A phenylalanine, set in a loop between a proline and a threonine, marked the site studied here, along with a tryptophan on another loop. The target was a low-complexity protein from Cyanophyceae, or possibly one domain of it, and the binder was a nanobody.

Target sequence: MLELYRQGQRNFSNIDLSNAQLRSVVLIGIDLRGSTLNKADLSSANLIESNLTGANLIETNLRGALLRGANFSDADLSWANLTWSNSSNSKFIRANLSVTNFSGANLIEADFTGSIMKGSNLRGTNLRGAIFKNLRTCADTEFSGVRNLDDRTRLYLCTIASGTHPFTKNDSRQTLGCPI

Starting nanobody: QVQLVESGGGLVQAGGSLRLSCAVSGRTSSVRIVGWFRQAPGKEREFVAGIALFNDFSYVADSAKGRFTISRDNAKNSVYLQMDSLKPEDTALYYCAAIRNLRDLKPWEEEKYDYWGQGTQVTVSS

Predicted complex (target, then binder):
């Protein structure tokens, strides 16, 4: 894959990259739609403007990855590591984000419309302009230290937030500052 | 099947350090969480620390917070418990355990763990 990418190929839809070692690789604008990347190491990879729609990203390591404008719509990111990623302007529309770790990520203008966020960690993220419409759930999600979350969005999240994060043990509503 | 083998226990003086290892073998691709438990003589087994293997979520019980650190090396299929500033009260048989089924995610509850090691003894002398 990498050699063909360097030669200018961009379409790698529906390929199997499970367990692939892709740390710090440059894959700007790559098309990985429907591909299997479960347990792949993409830490510090450059995936700016990549298309990962419908991909299997279960337990994928994206720590510190450059994901600006990446499209994860309909992807399964359950148990994935997106800590300290730059995920600004990324799309997580209808994505499965169960137990996904976003701690410290840049999520400016990220779109979570219709996603599943059960047991996710958003600790210390920048949520300026982030979209949280029609979430299927955000039960058990950690929100301590989120920055730039607008009041309207906080109010909406408080209407659906419930439970306790399985690892931080913090009450989800309390981490949002929700009313009693 | 998943098998868990603990090592690194032993006798240490108070204030000392030990590093426990949990080697995970068998069908390791389905293991999501590895936890450490301990049982002192005459006491119930208690949770010490747990780690999710692929997304770096971890939790250390309050009794060990600030003194114990849990970590992993997925290339070696191993989980480590670094125990610093050991006290006589830390004397126990230490078990590692693994969760495959995440239906009800409460990693501090021993009933959630599908597989258990045989244990390694830690003895802290005054």
């Amino acid at each position: 894959m990498l050699e063909l990418y360097r030669q200018g190929q961009r379409n790698f839809s529906n390929i199997d990259l499970s367990n692939a070692q892709l740390r710090s690789v440059v894959l700007i604008g790559i098309d990985l739609r429907g591909s299997t990347l479960n347990k792949a190491d993409l830490s510090s990879a450059n995936l700016i403007e990549s298309n990962l729609t419908g991909a299997n990203l279960i337990e994928t390591n994206l720590r510190g990855a450059l994901l600006r404008g990446a499209n994860f719509s309909d992807a399964d990111l359950s148990w994935a590591n997106l800590t300290w990623s730059n995920s600004s302007n990324s799309k997580f529309i209808r994505a499965n984000l169960s137990v996904t770790n976003f701690s410290g990520a840049n999520l400016i203008e990220a779109d979570f419309t219709g996603s599943i966020m059960k047991g996710s960690n958003l600790r210390g993220t920048n949520l300026r302009g982030a979209i949280f419409k029609n979430l299927r759930t955000c039960a058990d999600t950690e929100f301590s230290g989120v920055r730039n979350l607008d009041d309207r969005t906080r109010l909406y999240l408080c209407t659906i937030a419930s439970g306790t994060h399985p690892f931080t043990k913090n009450d989800s509503r309390q981490t949002l500052g929700c009313p009693i | 099947q998943v098998q868990l083998v603990e090592s690194g226990g032993g006798l240490v003086q108070a204030g000392g350090s030990l590093r426990l290892s949990c080697a995970v073998s068998g069908r390791t691709s389905s293991v999501r969480i590895v936890g450490w438990f301990r049982q002192a003589p005459g006491k119930e087994r208690e949770f010490v620390a747990g780690i999710a293997l692929f997304n770096d979520f971890s939790y250390v019980a309050d009794s060990a917070k600030g003194r114990f650190t849990i970590s992993r090396d997925n290339a070696k299929n191993s989980v480590y418990l670094q125990m610093d500033s050991l006290k006589p009260e830390d004397t126990a048989l230490y078990y590692c355990a693994a969760i495959r089924n995440l239906r009800d995610l409460k990693p501090w509850e021993e009933e959630k763990y599908d597989y258990w090691g045989q244990g390694t003894q830690v003895t802290v002398s005054s």

Every complex was a computer model, and every binding outcome a prediction rather than a measurement. Residues are numbered sequentially along each chain, not by an antibody scheme. All mutations were in the binder, and each variant was built on and compared with the running best, initially the starting nanobody.

The first variant was F54A+P107V. Phe54, in CDR2, had rested against target Lys39 and Glu59, and Pro107, in CDR3, against target Pro166 and Phe167. The bond with the target was predicted to be much stronger, and this variant became the running best. Ala54 kept contact with Glu59, while Val107 packed on Phe167 and formed a backbone-to-backbone hydrogen bond with Pro166. Proline has no amide hydrogen to donate, so replacing it plausibly allowed this bond. Binder Asp104 also gained a salt bridge to target Lys118. The two mutations' shares could not be separated.

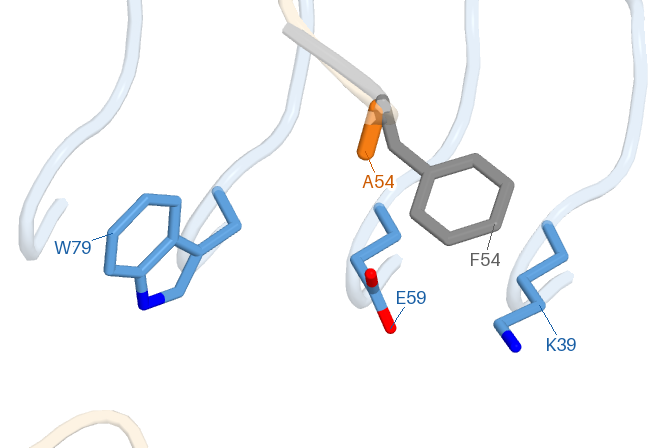
F54A beside target Lys39, Glu59 and Trp79, with the old side chain gray, the new one orange and target residues blue. Here and below, any dashes link polar atoms that lie close in one sampled model; some don't hold up in repeat predictions, and the text doesn't count them.

F57Y+Y59N altered two CDR2 aromatics. Phe57 had lain across target Val99, Thr100, Asn101, Asn121, His165 and Phe167, and Tyr59 against Phe167 and Lys169. The prediction: a far worse binder. No reliable bound arrangement emerged. An added hydroxyl may have fitted poorly at 57, or asparagine may have been too short and polar at 59.

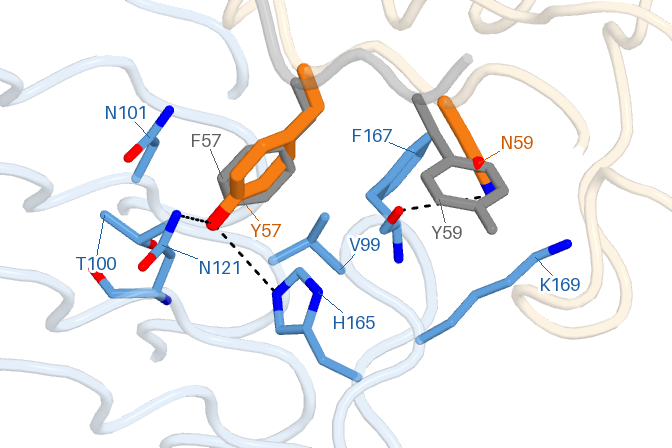
F57Y+Y59N with target Val99, Asn101, Asn121, His165, Phe167 and Lys169.

In N55L+W108R, the outgoing Asn55 of CDR2 had nestled among target Trp79, Asn81 and Asn101, hydrogen-bonding to the backbone of Val99. Trp108 of CDR3 had covered target Pro166, Phe167 and Lys169. The pair was expected to leave binding about as it was, and was not kept. Leu55 lost the Val99 bond but packed on Trp79, Val99, Asn101 and Phe167, while Arg108 hydrogen-bonded to the Phe167 backbone and still lay against Lys169. Gains and losses may have balanced.

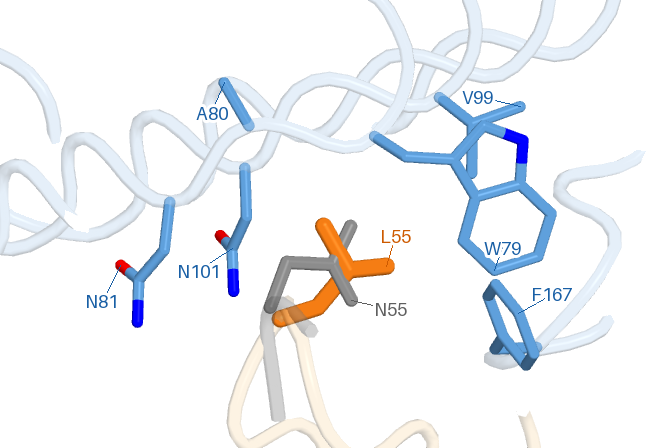
N55L with target Trp79, Asn81, Val99, Asn101 and Phe167.

R32M+K106M removed two positive charges. Arg32, in CDR1, had formed a salt bridge with target Glu59, and Lys106, in CDR3, had packed on target Thr164 and Pro166 and hydrogen-bonded to the Thr164 backbone. The computed outcome was a greatly destabilized complex, with no dependable placement of the binder. Methionine is long and flexible, but could supply neither polar interaction. This variant alone could not show which loss mattered.

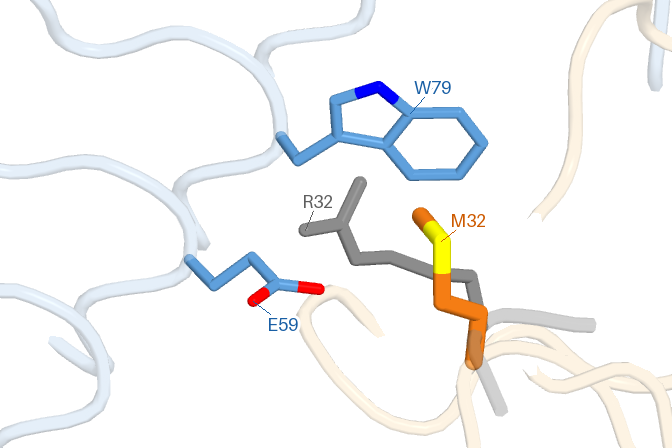
R32M with target Glu59 and Trp79.

N55E changed only the asparagine that sat among target Trp79, Asn81 and Asn101 and bonded to the Val99 backbone. After this mutation, the binder was predicted to bind far more loosely, and no convincing complex formed. Glutamate cannot donate a hydrogen bond to a backbone carbonyl, and its charge would probably be costly to bury among these uncharged residues.

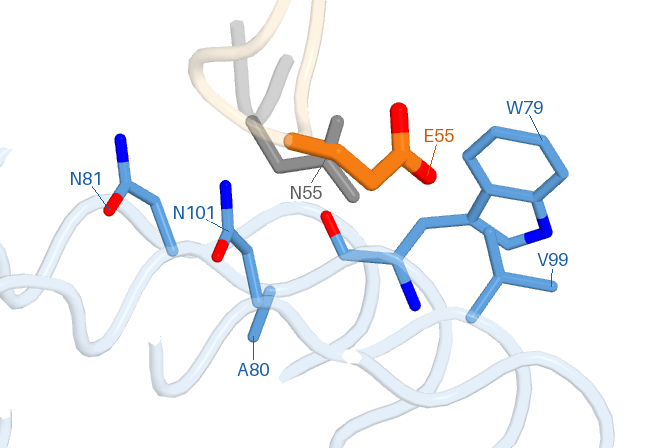
N55E laid onto the earlier design's pose, with target Trp79, Asn81, Val99 and Asn101.

L102E replaced a CDR3 leucine that had packed on target Trp79. In a word, the prediction was better, and the mutation was carried forward. Glu102 only grazed Trp79, while binder Arg32 now packed against that ring. The leucine may have made way for the arginine, whose flat, charged end suits an aromatic face, although the contacts did not establish the cause.

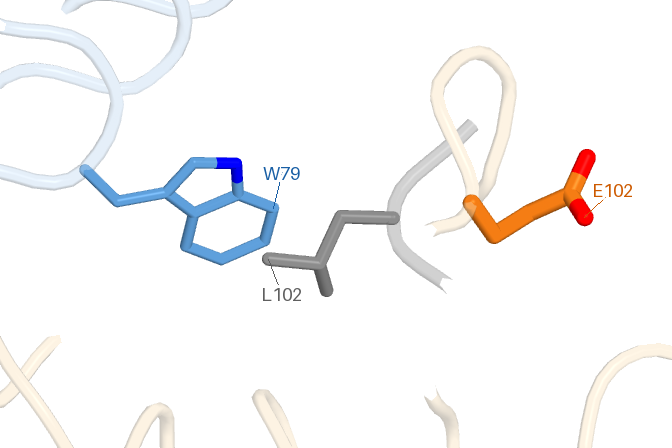
L102E beside target Trp79.

S58N+K106N exchanged a CDR2 serine at the fringe of target Phe167 and the lysine lying along target Thr164 and Pro166. In this variant, the modeled bond with the target was far weaker than in the running best. Asn58 remained as peripheral as the serine, whereas Asn106 lost Thr164 and scarcely reached Pro166. The shorter side chain at 106 was therefore the likelier cause.

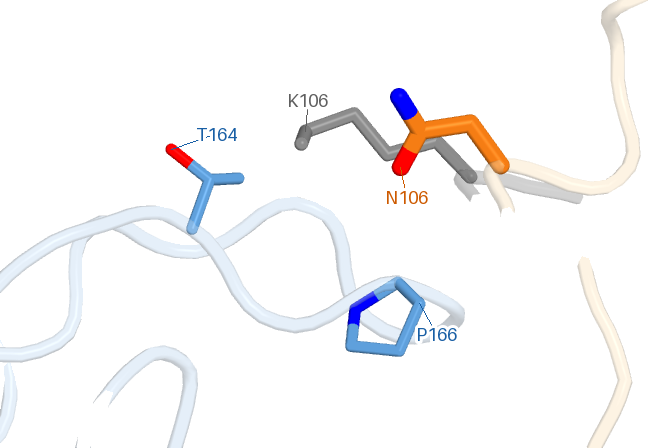
K106N with target Thr164 and Pro166.

F57M+L105F removed one aromatic ring and added another. Phe57 had covered the target patch around Val99, Asn101, His165 and Phe167, while Leu105, in CDR3, by now only brushed target Pro166. The prediction: a better binder, which became the running best. Met57 retained the patch except for His165, and Phe105 packed on Trp79, Pro166 and Phe167. A ring spanning these cyclic side chains offered a plausible explanation, though neither mutation was tested alone.

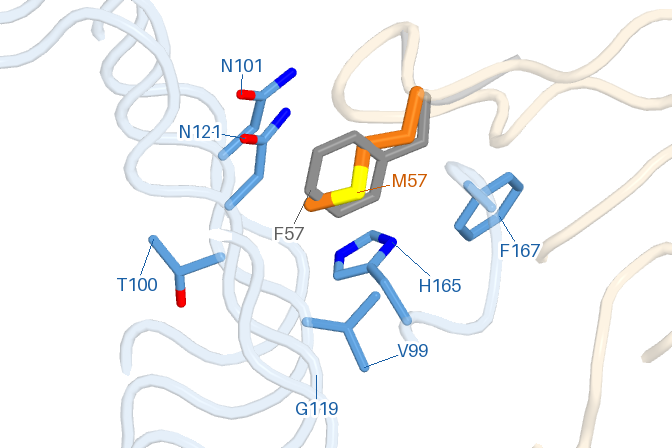
F57M with target Val99, Thr100, Asn101, Asn121, His165 and Phe167.

Next came S58P+K106R. Ser58 still lay at the edge of target Phe167. Lys106 packed on target Thr164 and Pro166, bonded to the Thr164 backbone and now also formed a salt bridge with target Asp140. The pair was expected to weaken binding severely. Arg106 kept both polar interactions but lost the packing on Thr164; elsewhere, binder Arg32 lost its salt bridge and Met57 its contact with target Thr100. Proline may have strained CDR2, or the bulkier arginine may have shifted the binder.

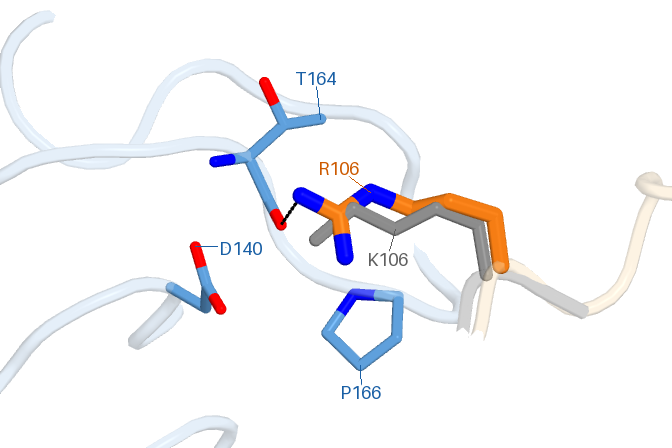
K106R with target Asp140, Thr164 and Pro166.

R32L replaced the arginine that packed on target Glu59 and Trp79 and paired with the glutamate's charge. The computed stability of the complex was essentially unchanged, and Arg32 was retained. Leu32 preserved the packing on both residues, although its salt bridge was gone, as was that between binder Asp104 and target Lys118. Charge at 32 thus seemed dispensable, which pointed toward K106M as the main problem in R32M+K106M.

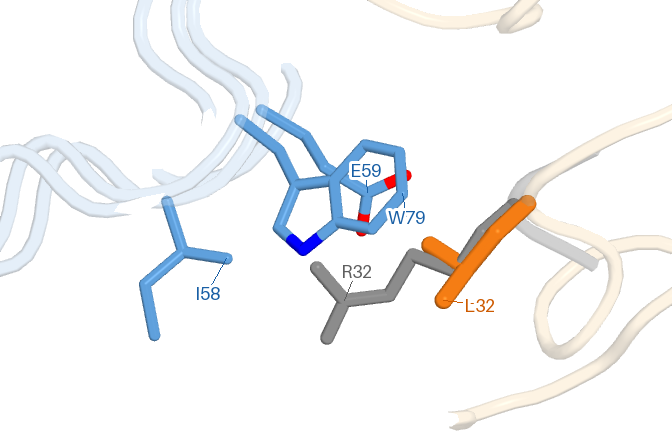
R32L with target Ile58, Glu59 and Trp79.

N55K returned to the asparagine, which in the running best hydrogen-bonded to the backbones of target Trp79 and Val99 and packed against Asn81 and Asn101. After this mutation, the binder was predicted to bind far more loosely. Lys55 made only glancing contact with Asn81, and neighboring Met57 lost target Thr100 and Asn121. Since both charges fared badly here, while leucine was tolerated in a double variant, this recess probably required a compact, uncharged residue.

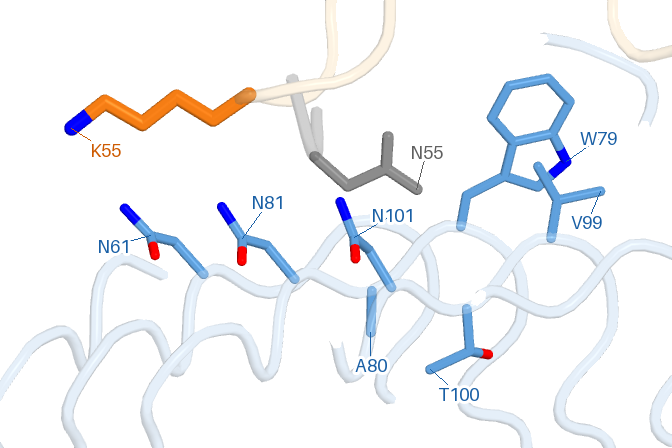
N55K with target Trp79, Asn81, Val99, Thr100 and Asn101.

I51V+S58N changed two CDR2 residues that hardly met target Phe167. In a word, the prediction was neutral, and the running best stood. Both replacements stayed at the margin of the interface. The apparent harmlessness of S58N here strengthened the inference that K106N had caused the loss in S58N+K106N.

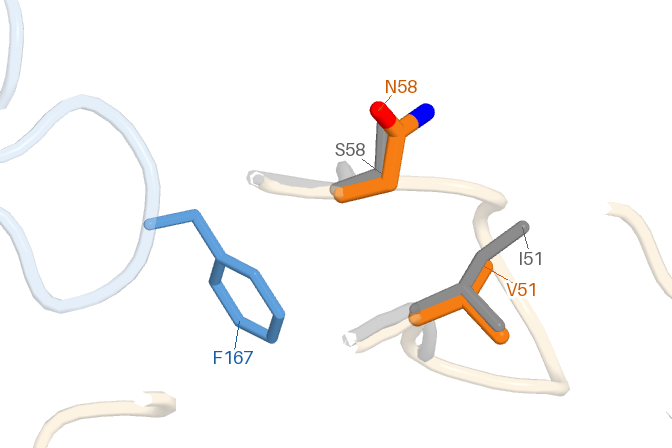
I51V+S58N near target Phe167.

S29Q+A52M enlarged two small residues. Ser29, in CDR1, had hydrogen-bonded through its backbone to target Lys39, and Ala52, in CDR2, had sat against target Trp79 and Phe167. The variant's predicted bond with the target was weaker than in the running best. Both positions kept their contacts, but binder Ile33 lost its packing on Trp79. Methionine may have crowded the space by the two rings, though a contribution from Gln29 could not be excluded.

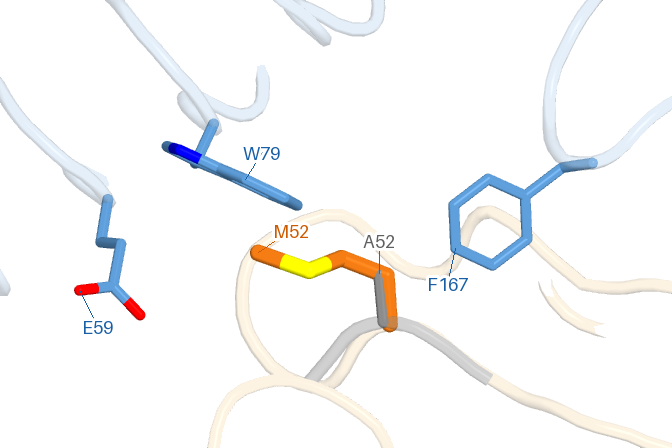
A52M with target Glu59, Trp79 and Phe167.

Y59F removed the hydroxyl from the tyrosine resting on target Phe167 and Lys169. The prediction: no real change in binding, so Tyr59 stayed. Phe59 kept both contacts and also touched target Thr168, suggesting that the hydroxyl contributed little.

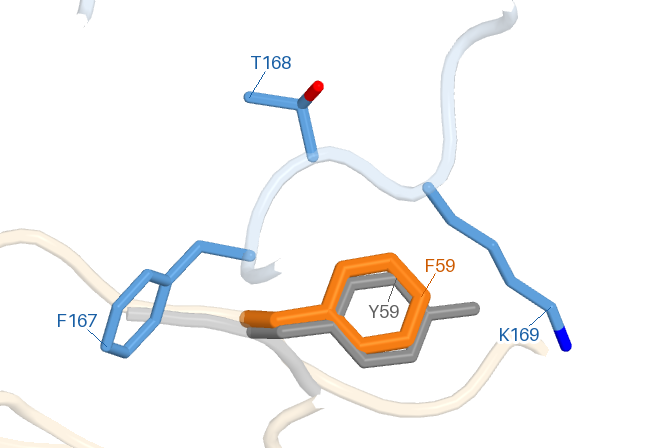
Y59F with target Phe167, Thr168 and Lys169.

A52K+K106L replaced the alanine tucked against target Trp79 and Phe167, and the lysine that engaged target Asp140, Thr164 and Pro166. The pair was expected to weaken binding greatly, and the modeling found no trustworthy complex. Either mutation could have been responsible: lysine brought bulk and charge to a close aromatic contact, while leucine could form neither the salt bridge nor the hydrogen bond of Lys106.

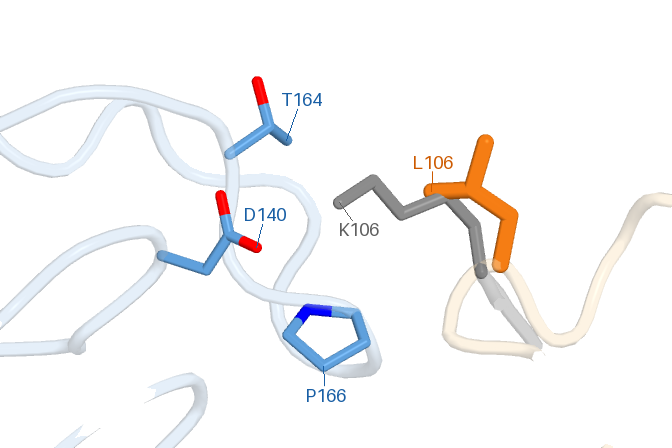
K106L laid onto the earlier design's pose, with target Asp140, Thr164 and Pro166.

F105W+W108V altered two CDR3 rings. Phe105 had packed on target Trp79, Pro166 and Phe167, and Trp108 on target Thr164, Pro166 and Lys169. The computed outcome was a less stable complex. Trp105 kept the earlier contacts and added Val99, but Val108 only skimmed Lys169. Binder Lys106 lost its salt bridge and hydrogen bond, and Asp104 its salt bridge. Valine probably covered too little of the target loop, although the larger ring at 105 may also have displaced CDR3.

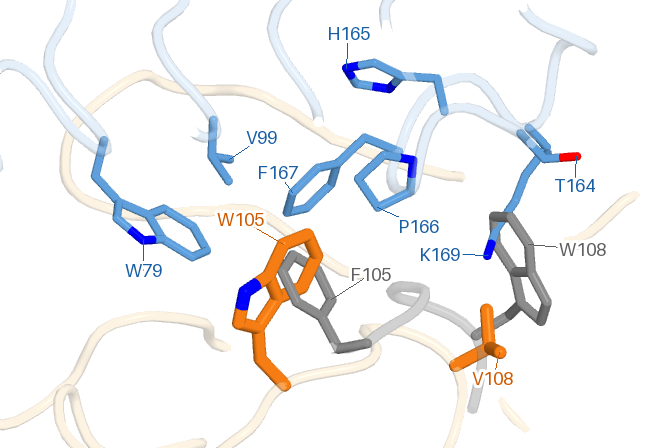
F105W+W108V with target Trp79, Val99, Thr164, Pro166, Phe167 and Lys169.

S29A+V31L lay in CDR1, where Ser29 bonded through its backbone to target Lys39 and Val31 had no consistent target contact. After these mutations, the binder was predicted to bind much as before, and they were not kept. Ala29 preserved the bond, which needed no particular side chain, and Leu31 just reached target Glu59. The salt bridge from binder Asp104 disappeared, again at no evident cost.

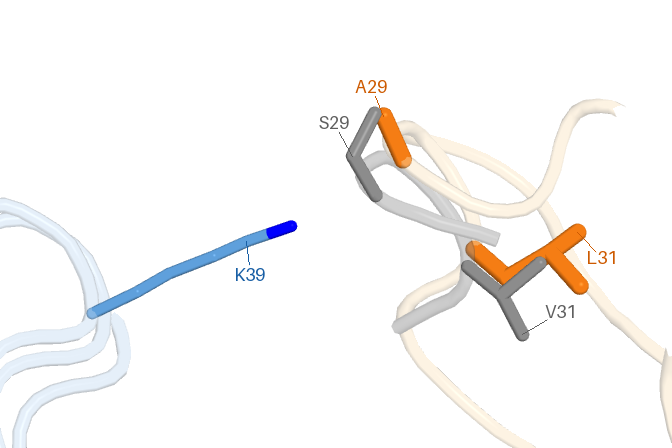
S29A+V31L near target Lys39.

Y59M substituted a flexible chain for the ring lying on target Phe167 and Lys169. In a word, the prediction was neutral, and the tyrosine remained. Met59 packed on the same residues, so this position seemed to need nonpolar surface rather than aromaticity.

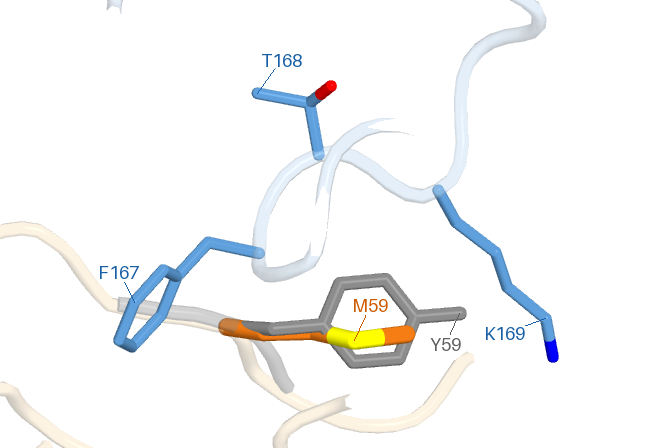
Y59M with target Phe167, Thr168 and Lys169.

The best design overall carried F54A+P107V, L102E and F57M+L105F. It was predicted to bind far better than the starting nanobody, with a confidently modeled interface.

Final nanobody: QVQLVESGGGLVQAGGSLRLSCAVSGRTSSVRIVGWFRQAPGKEREFVAGIALANDMSYVADSAKGRFTISRDNAKNSVYLQMDSLKPEDTALYYCAAIRNERDFKVWEEEKYDYWGQGTQVTVSS

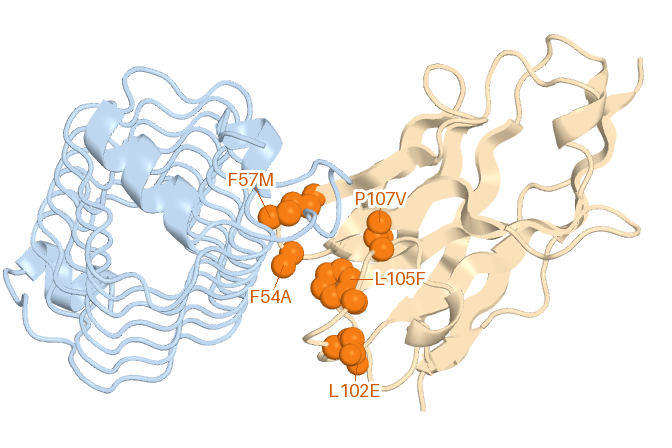
The whole final complex, target pale blue and binder pale orange, with side chains that differ from the start shown as orange spheres.

The predictions favored a binder that surrounded target Trp79, Pro166 and Phe167 with nonpolar side chains: Ile33, a small Ala52, an aromatic Phe105, and Val107, whose backbone could bond to Pro166. Met57 extended this cover toward target Val99 and Asn121. Tyrosine, phenylalanine or methionine served at 59, and a long or broad side chain at 108 appeared to suit the loop around target Lys169. Alanine at 54 and glutamate at 102 were favored at the edges.

Two polar positions appeared especially sensitive. Binder position 55 suited a compact, uncharged residue, such as the asparagine that bonded to the target backbone. Position 106 suited lysine, which reached target Asp140 and Thr164; every variant replacing it fared far worse, though each carried a second mutation. The salt bridges from binder Arg32 and Asp104 seemed less important. Above all, the predictions argued against either charge at 55 and, less directly, against replacing Lys106, enlarging Ala52, shrinking Trp108, or making 57 and 59 more polar together.